The target is NADPH-dependent 7-cyano-7-deazaguanine reductase from Pseudomonadota.

Target sequence: MASNTKTPEQSPLGKTVQYQDQYAPELLFPIPRQQKRDEIGVDGSALPFAGVDIWTGYELSWLNARGKPQVAIATFRIPADTPNLIESKSFKLYLNSYNQTRLDSMAQLQAQLALDLSRAAGGPVVVSLTSPQDFARERIDELAGEYIDDLDIEVSDYHPDPARLSADRSHIVSETLCSNLLKSNCLVTGQPDWGSVQIHYIGPRIERESLLRYLIGFRQHNEFHEQCVERIFTDVLRACQPQQLTVYARYTRRGGLDINPFRSNGGEPAPANVRTARQ

Starting minibinder sequence: GEEDSPLDITLEDFEEYLAVAVEQVKKEYKYLVERGSPDAFMEYLKEALYNLTELADLAIEHARR

Here is the predicted structure of the unmutated complex.
């Protein structure tokens, strides 16, 4: 039975596309989440996690009713259980379509964004806008936890391999480990995507050198940000068998958008959207 | 009235969004409250209600035109 679902190769990502500055929600390109979830053995009817994809838009602009330009910073929260993720270049093109579009209010923009993005994702996207009066409240911080990047390891393989992961089942801990060494490549263009990752867990103590080798293994791996975080979640869950696991990544922005996937099975709330130094 | 605009938010648009928003609020309640994070659920709910309220207000305004 052939599905009429869209593939990443059909998206504008990796193609030359004309700049559209008049409202055009049809530019949004949804990508079904289940296709990649099948590849990592995740049943879409019984997800092993809850979560959210947190996006920040730094280059949001429109015209007020008098034609004067307006700007805002946007946070978009897309539930992890929506049937689709939204391809990032298409998301940027959609946002650019407001640049010469007159709107009566920032509230209208927020409502329009919530409606259009929810249609594309197939579930309710929550939108928060920050006006320029509040830009000074934007903070930069680091992911909380113990960074493992200074471990002196040798690495010669750059593909993710869950067989590298190990944990001491005789020693149950609660800890939060972080790395700035996460890098993968865009599924379509091959361009590098740089990130920081936070892994919080309760369970068998994860061997840190093996975790760092595993994370470095993504350097030649091509996946979307959301998919990469789900792969990390499921690989750690299966290999280390924690009772509770949370994986959260913060990726360097592209085209004025950053993507910050969060996945958890421990009842942990989605984090506040706080920039790290490289976003 | 005014000519319809693709930027108009209608009662039908609001109804569509409301349906998916209600389902998500139920999921967030089960995930957060039942697992010991009720304050986080309230934070989610505030943001979700703000989006719903803005959509509803615009949809009602359009219907009155």
């Amino acid at each position: 039975m052939a599905s009429n679902t869209k593939t990443p190769e059909q998206s504008p990502l990796g193609k030359t596309v004309q700049y559209q500055d008049q409202y055009a929600p049809e530019l949004l390109f949804p990508i079904p989440r289940q296709q990649k979830r099948d590849e990592i053995g995740v049943d879409g009817s019984a997800l092993p996690f809850a979560g959210v994809d947190i996006w920040t838009g730094y280059e949001l602009s429109w015209l007020n009713a008098r034609g004067k330009p307006q700007v805002a910073i946007a946070t978009f929260r897309i539930p992890a259980d929506t049937p689709n993720l939204i391809e990032s270049k298409s998301f940027k093109l959609y946002l650019n379509s407001y640049n010469q579009t007159r709107l009566d209010s920032m509230a209208q923009l927020q409502a329009q964004l919530a409606l259009d993005l929810s249609r594309a994702a197939g579930g309710p996207v929550v939108v928060s806008l920050t006006s320029p009066q509040d830009f000074a409240r934007e903070r930069i911080d680091e992911l909380a936890g113990e960074y493992i990047d200074d471990l002196d390891i040798e690495v010669s393989d750059y593909h993710p391999d869950p067989a590298r992961l190990s944990a001491d089942r005789s020693h149950i801990v609660s800890e939060t480990l972080c790395s700035n060494l996460l890098k993968s490549n865009c599924l379509v263009t091959g361009q590098p995507d740089w990130g920081s990752v936070q892994i919080h867990y309760i369970g068998p103590r994860i061997e840190r050198e093996s975790l760092l080798r595993y994370l470095i293994g993504f350097r030649q791996h091509n996946e979307f940000h959301e998919q990469c975080v789900e792969r990390i979640f499921t690989d750690v869950l299966r290999a280390c068998q924690p009772q509770q696991l949370t994986v959260y990544a913060r990726y360097t922005r592209r085209g004025g958008l950053d993507i910050n996937p969060f996945r958890s099975n421990g009842g942990e709330p989605a984090p506040a959207n706080v920039r790290t130094a490289r976003q | 009235g005014e000519e319809d605009s693709p930027l108009d938010i209608t009662l039908e648009d609001f109804e569509e969004y409301l349906a998916v928003a209600v389902e998500q609020v139920k999921k967030e309640y089960k995930y957060l409250v039942e697992r010991g994070s009720p304050d986080a659920f309230m934070e989610y709910l505030k943001e979700a209600l703000y989006n719903l309220t803005e959509l509803a207000d615009l949809a009602i305004e359009h219907a009155r035109r």

All structures and effects on binding below are computed, so they are plausible estimates and not measurements.

## Step 1: L7Y

L7, in the binder's N-terminal loop, rests against target residues Y23, T101, L103 and Q112. The mutation L7Y is predicted to impair binding. Tyrosine keeps the contacts with Y23, T101 and L103 but loses Q112, which suggests that a long, flat ring fits here less well than branched leucine. The starting sequence remains the working design.

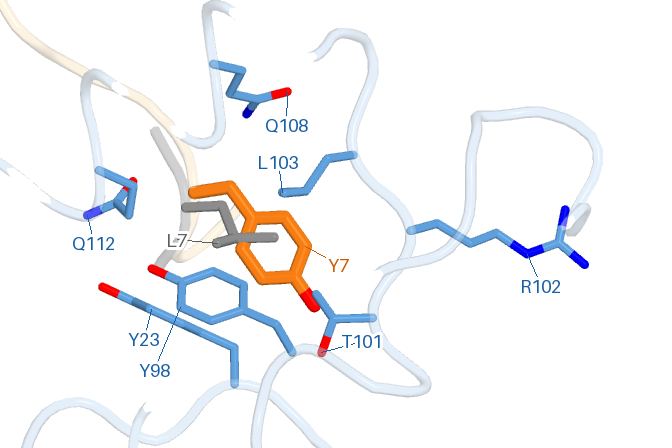
L7Y, with the old side chain in gray, the new one in orange, and target residues including Y23, T101, L103 and Q112 in blue. The close-ups each come from a single predicted structure, whose polar contacts are dashed; the text follows the consensus of the predictions, so the two can differ.

## Step 2: L55A

L55A shortens a side chain on binder helix 2 that sits against A111 in a target helix. The predicted effect is negative, so leucine stays. Alanine hardly reaches A111, and although binder I9 and Y17 pick up contact with target L115, this apparently does not make up for the lost nonpolar packing.

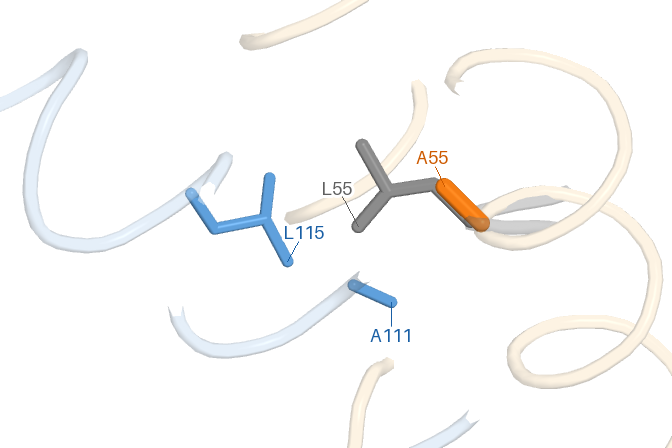
L55A beside target A111 and L115.

## Step 3: A40M

A40, on binder helix 2, touches P269 in a target loop. With A40M, the design is far inferior by the score, and the mutation is dropped. Methionine still touches P269, so the contacts alone do not explain the loss. One possibility is that the chains approach too closely here to accommodate a long side chain.

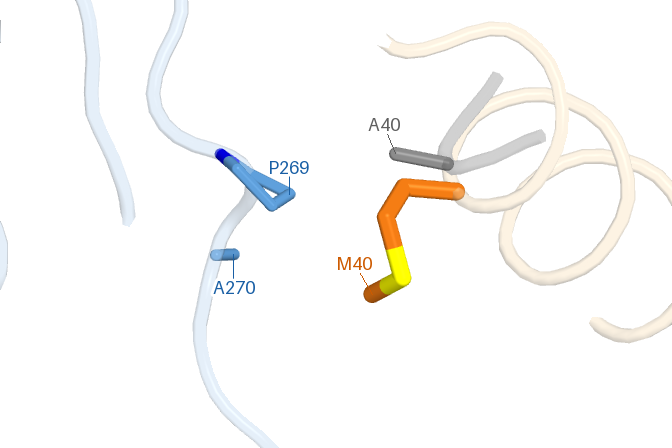
A40M with target P269 and A270.

## Step 4: R35Q

On binder helix 1, R35 hydrogen-bonds to the backbone of target N265 and lies against G267. R35Q leaves predicted binding essentially unchanged. Glutamine keeps the G267 contact without the hydrogen bond, so that bond probably contributes little. The working design retains arginine.

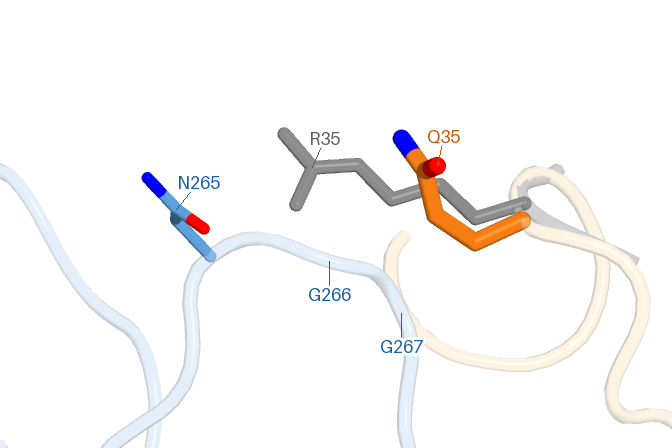
R35Q next to target N265, G266 and G267.

## Step 5: L55K

L55K puts a charged side chain where the helix 2 leucine meets target A111. The predicted effect is strongly negative, and L55 is kept. The variant cannot be placed reliably on the target, so its contacts are unknown. Together with L55A, the result suggests that this position needs both bulk and nonpolar character, since burying a lysine charge is generally costly.

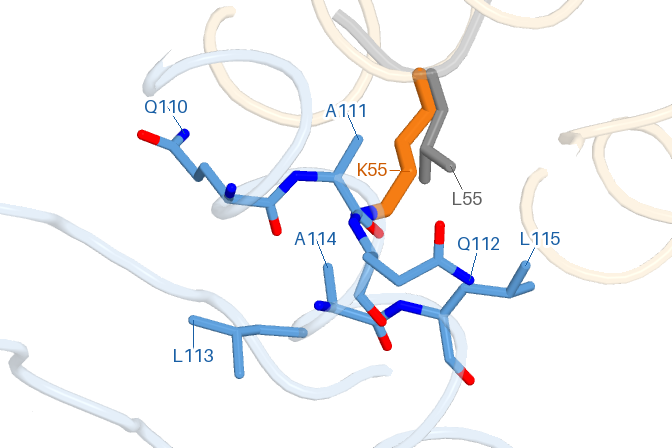
L55K laid onto the earlier design's pose, with target residues Q110 through L115.

## Step 6: K27N

K27, on binder helix 1, forms a salt bridge with D81 in a target loop. K27N is predicted to impair binding severely and is not carried forward. Asparagine makes a hydrogen bond to D81 in place of the salt bridge. Losing the charge pair could matter, but so could introducing asparagine, which tends to be unfavorable within helices. This step alone cannot separate the two.

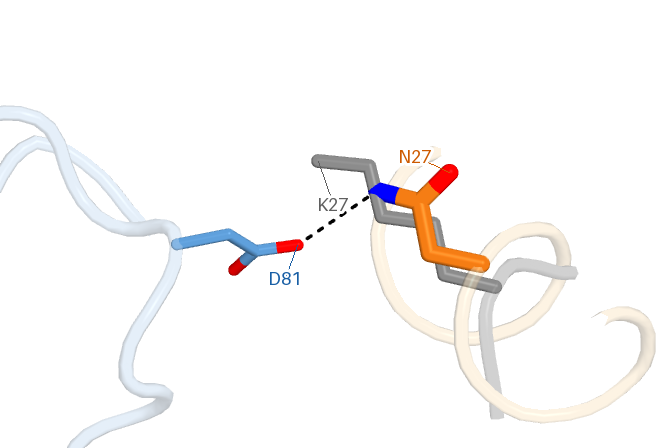
K27N and target D81.

## Step 7: V20M

V20M lengthens a side chain on binder helix 1 that contacts the target loop at G123 and P124. The variant is superior by the score and becomes the working design. Methionine keeps those contacts and also reaches S118 on the neighboring target helix, so it probably fills space that valine leaves open. Elsewhere, binder Y31 gains contact with target N265, while binder L7 loses target T101.

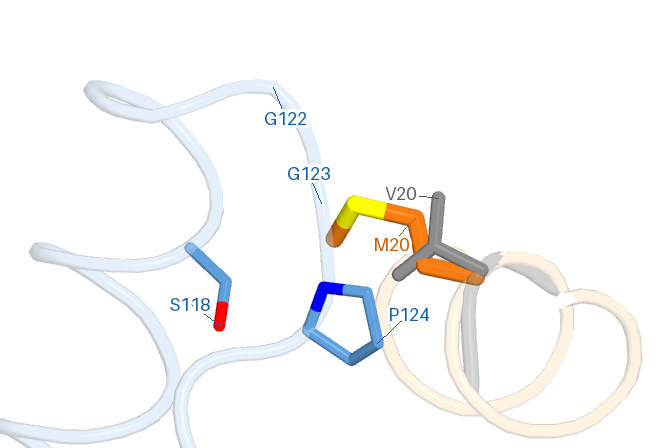
V20M among target S118, G122, G123 and P124.

## Step 8: D13E

D13, on binder helix 1, touches target L115 and forms a salt bridge with R119. D13E keeps the charge and adds a methylene group. Its predicted effect is large and negative, so aspartate stays. Glutamate preserves both interactions and also leans against R119, while binder Y31 loses contact with target N265. These small shifts do not explain so large a drop, though the longer side chain may be strained in holding the salt bridge.

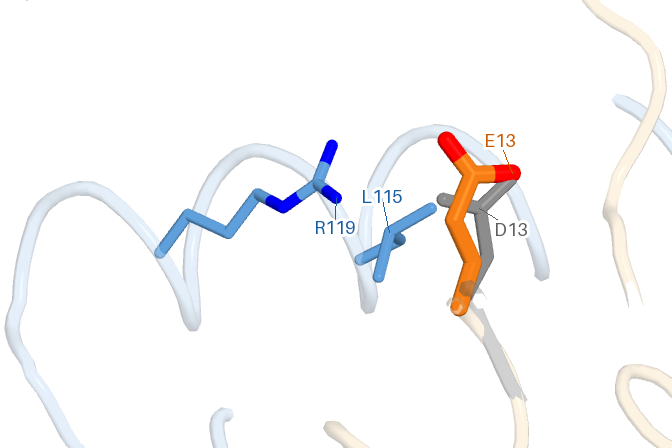
D13E with target L115 and R119.

## Step 9: N51S

From binder helix 2, N51 meets a target strand, touching V126 and hydrogen-bonding to the backbone of V127. N51S is about level with the working design by the score and is not adopted. Serine only grazes V126 and lacks the backbone bond. Binder L32 also gains contact with target G267, and binder Y31 loses a hydrogen bond to target S264. The asparagine's interactions appear dispensable.

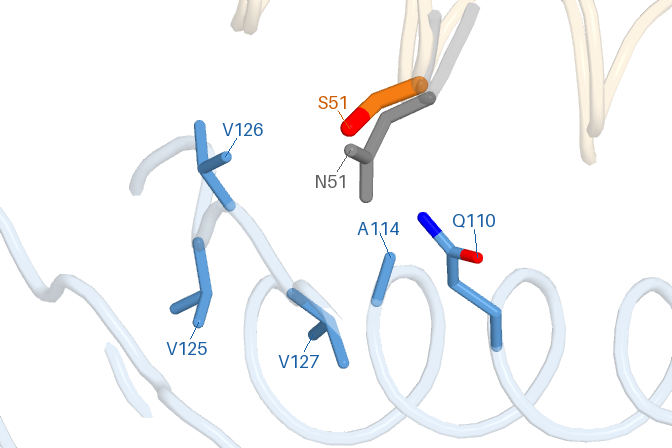
N51S near target V125, V126 and V127.

## Step 10: S37K

S37, in the loop between the binder's helices, hydrogen-bonds to the backbone of target G267. The predicted effect of S37K is neutral, and serine stays. Lysine keeps that bond and adds a salt bridge to target E268, while binder Y31 loses its contact with target N265. A charge pair between loops may be too mobile or too exposed to water to add much.

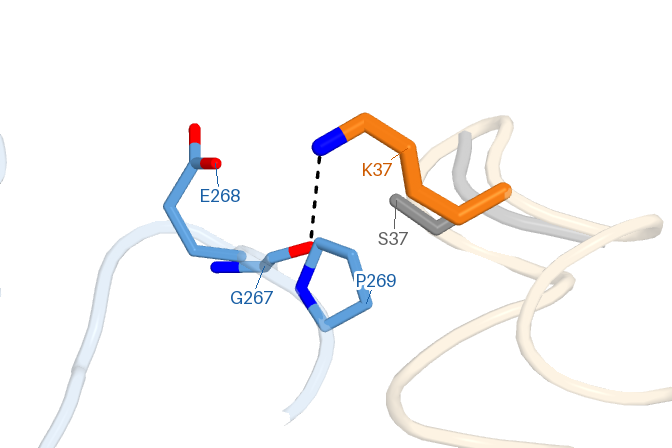
S37K beside target G267, E268 and P269.

## Step 11: E47W

E47W replaces a glutamate on binder helix 2 that forms a salt bridge with target R77 in the working design. Predicted binding stays about the same, and E47 is retained. Tryptophan gives up the salt bridge and lies across target V126 and S128, plausibly an even trade. As with N51S, binder L32 gains target G267 and binder Y31 loses a hydrogen bond to target S264.

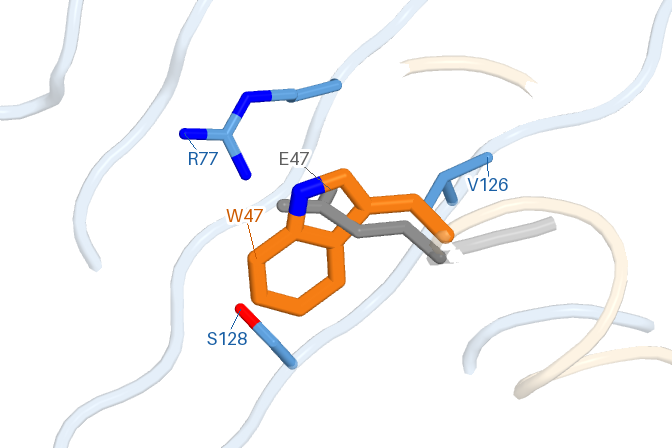
E47W with target R77, V126 and S128.

## Step 12: Y17Q

Y17, on binder helix 1, fits against target A114, S118 and P124 and hydrogen-bonds to the backbone of V125. Y17Q is inferior by the score, so tyrosine remains. Glutamine touches target L115 and hydrogen-bonds to S118, but the ring's packing and the backbone bond are gone. Binder Y31 and N51 also lose contact with target N265 and V126, respectively. A smaller, flexible side chain probably cannot bridge the target's helix and loop as tyrosine does.

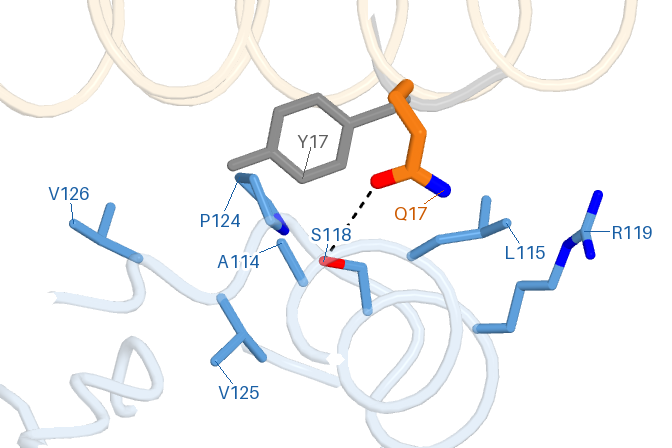
Y17Q among target residues including A114, L115, S118, P124 and V125.

## Step 13: E54I

E54, on binder helix 2, only brushes target A107. E54I is predicted to improve binding and joins V20M in the working design. Isoleucine settles against A107, Q110 and A111 on the target helix, while binder Y31 loses contact with target N265. The alanines offer a nonpolar surface that likely suits a branched hydrocarbon better than a carboxylate, extending the patch already covered by binder L55.

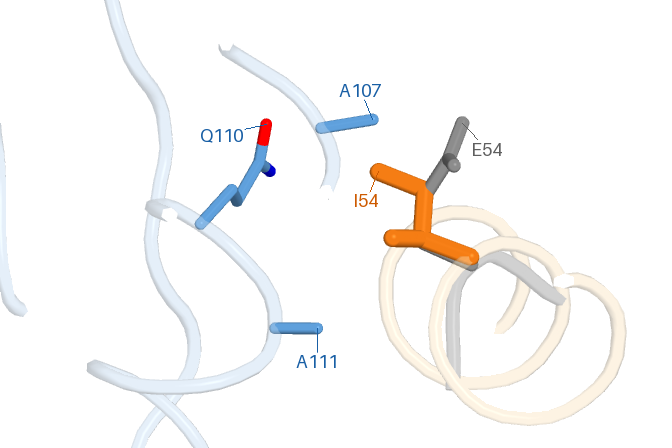
E54I alongside target A107, Q110 and A111.

## Step 14: K27A

K27A trims the helix 1 lysine that pairs with target D81 down to a methyl group. The mutation makes no appreciable difference to predicted binding, and the working design keeps lysine. Alanine has no consistent contact with the target, so the salt bridge seems unnecessary, at least with M20 and I54 present. The K27N result may therefore reflect asparagine itself, which suits helices less well than lysine or alanine, although the two mutations are tested in different backgrounds.

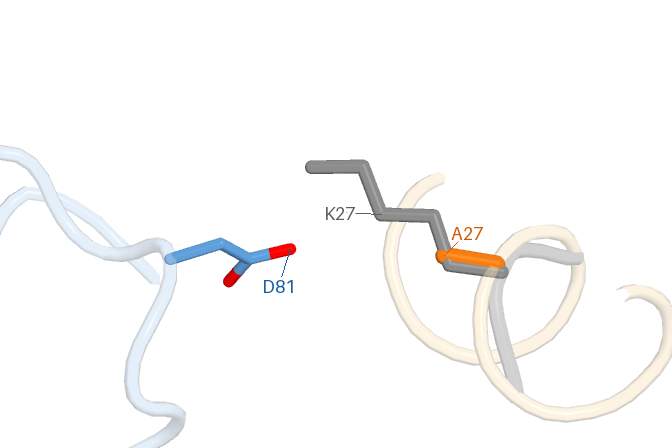
K27A and target D81.

## The resulting design

The best design of the series carries V20M and E54I. It is far superior to the starting design by the score, and its interface is predicted with confidence.

Final sequence: GEEDSPLDITLEDFEEYLAMAVEQVKKEYKYLVERGSPDAFMEYLKEALYNLTILADLAIEHARR

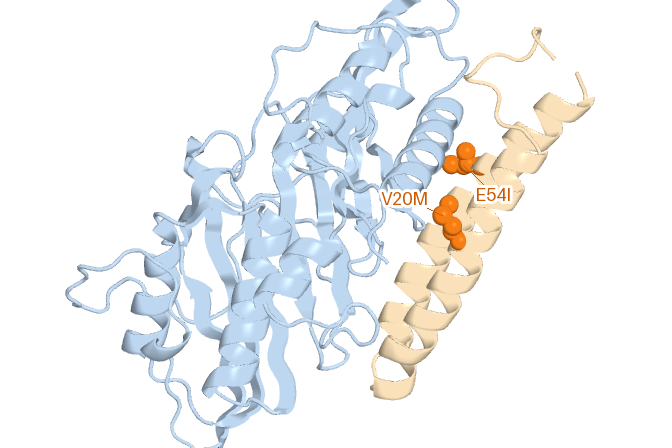
The whole final complex, with the target in pale blue, the binder in pale orange, and the V20M and E54I side chains as orange spheres.

## What the predictions favor

The predictions favor a binder that covers the target helix from A107 to R119, and the loop after it, with well-fitted, largely nonpolar side chains. On binder helix 1, that means tyrosine at 17, combining ring packing with a hydrogen bond to target V125, and methionine at 20, long enough to reach target S118. On helix 2, it means bulky aliphatic residues, I54 and L55, over target A107 and A111.

Around this patch, size appears to matter. Binder position 7 favors leucine over tyrosine, position 13 strongly favors aspartate over glutamate opposite target R119, and position 40 strongly favors alanine over methionine against target P269. Binder positions 35, 37, 47 and 51 tolerate the substitutions tried, and an added salt bridge to target E268 brings no predicted gain. Position 27 accepts lysine or alanine.

On these predictions, the changes to avoid in the binder are a small or charged residue at 55, loss of the tyrosine at 17, asparagine at 27, and larger side chains at 7, 13 and 40.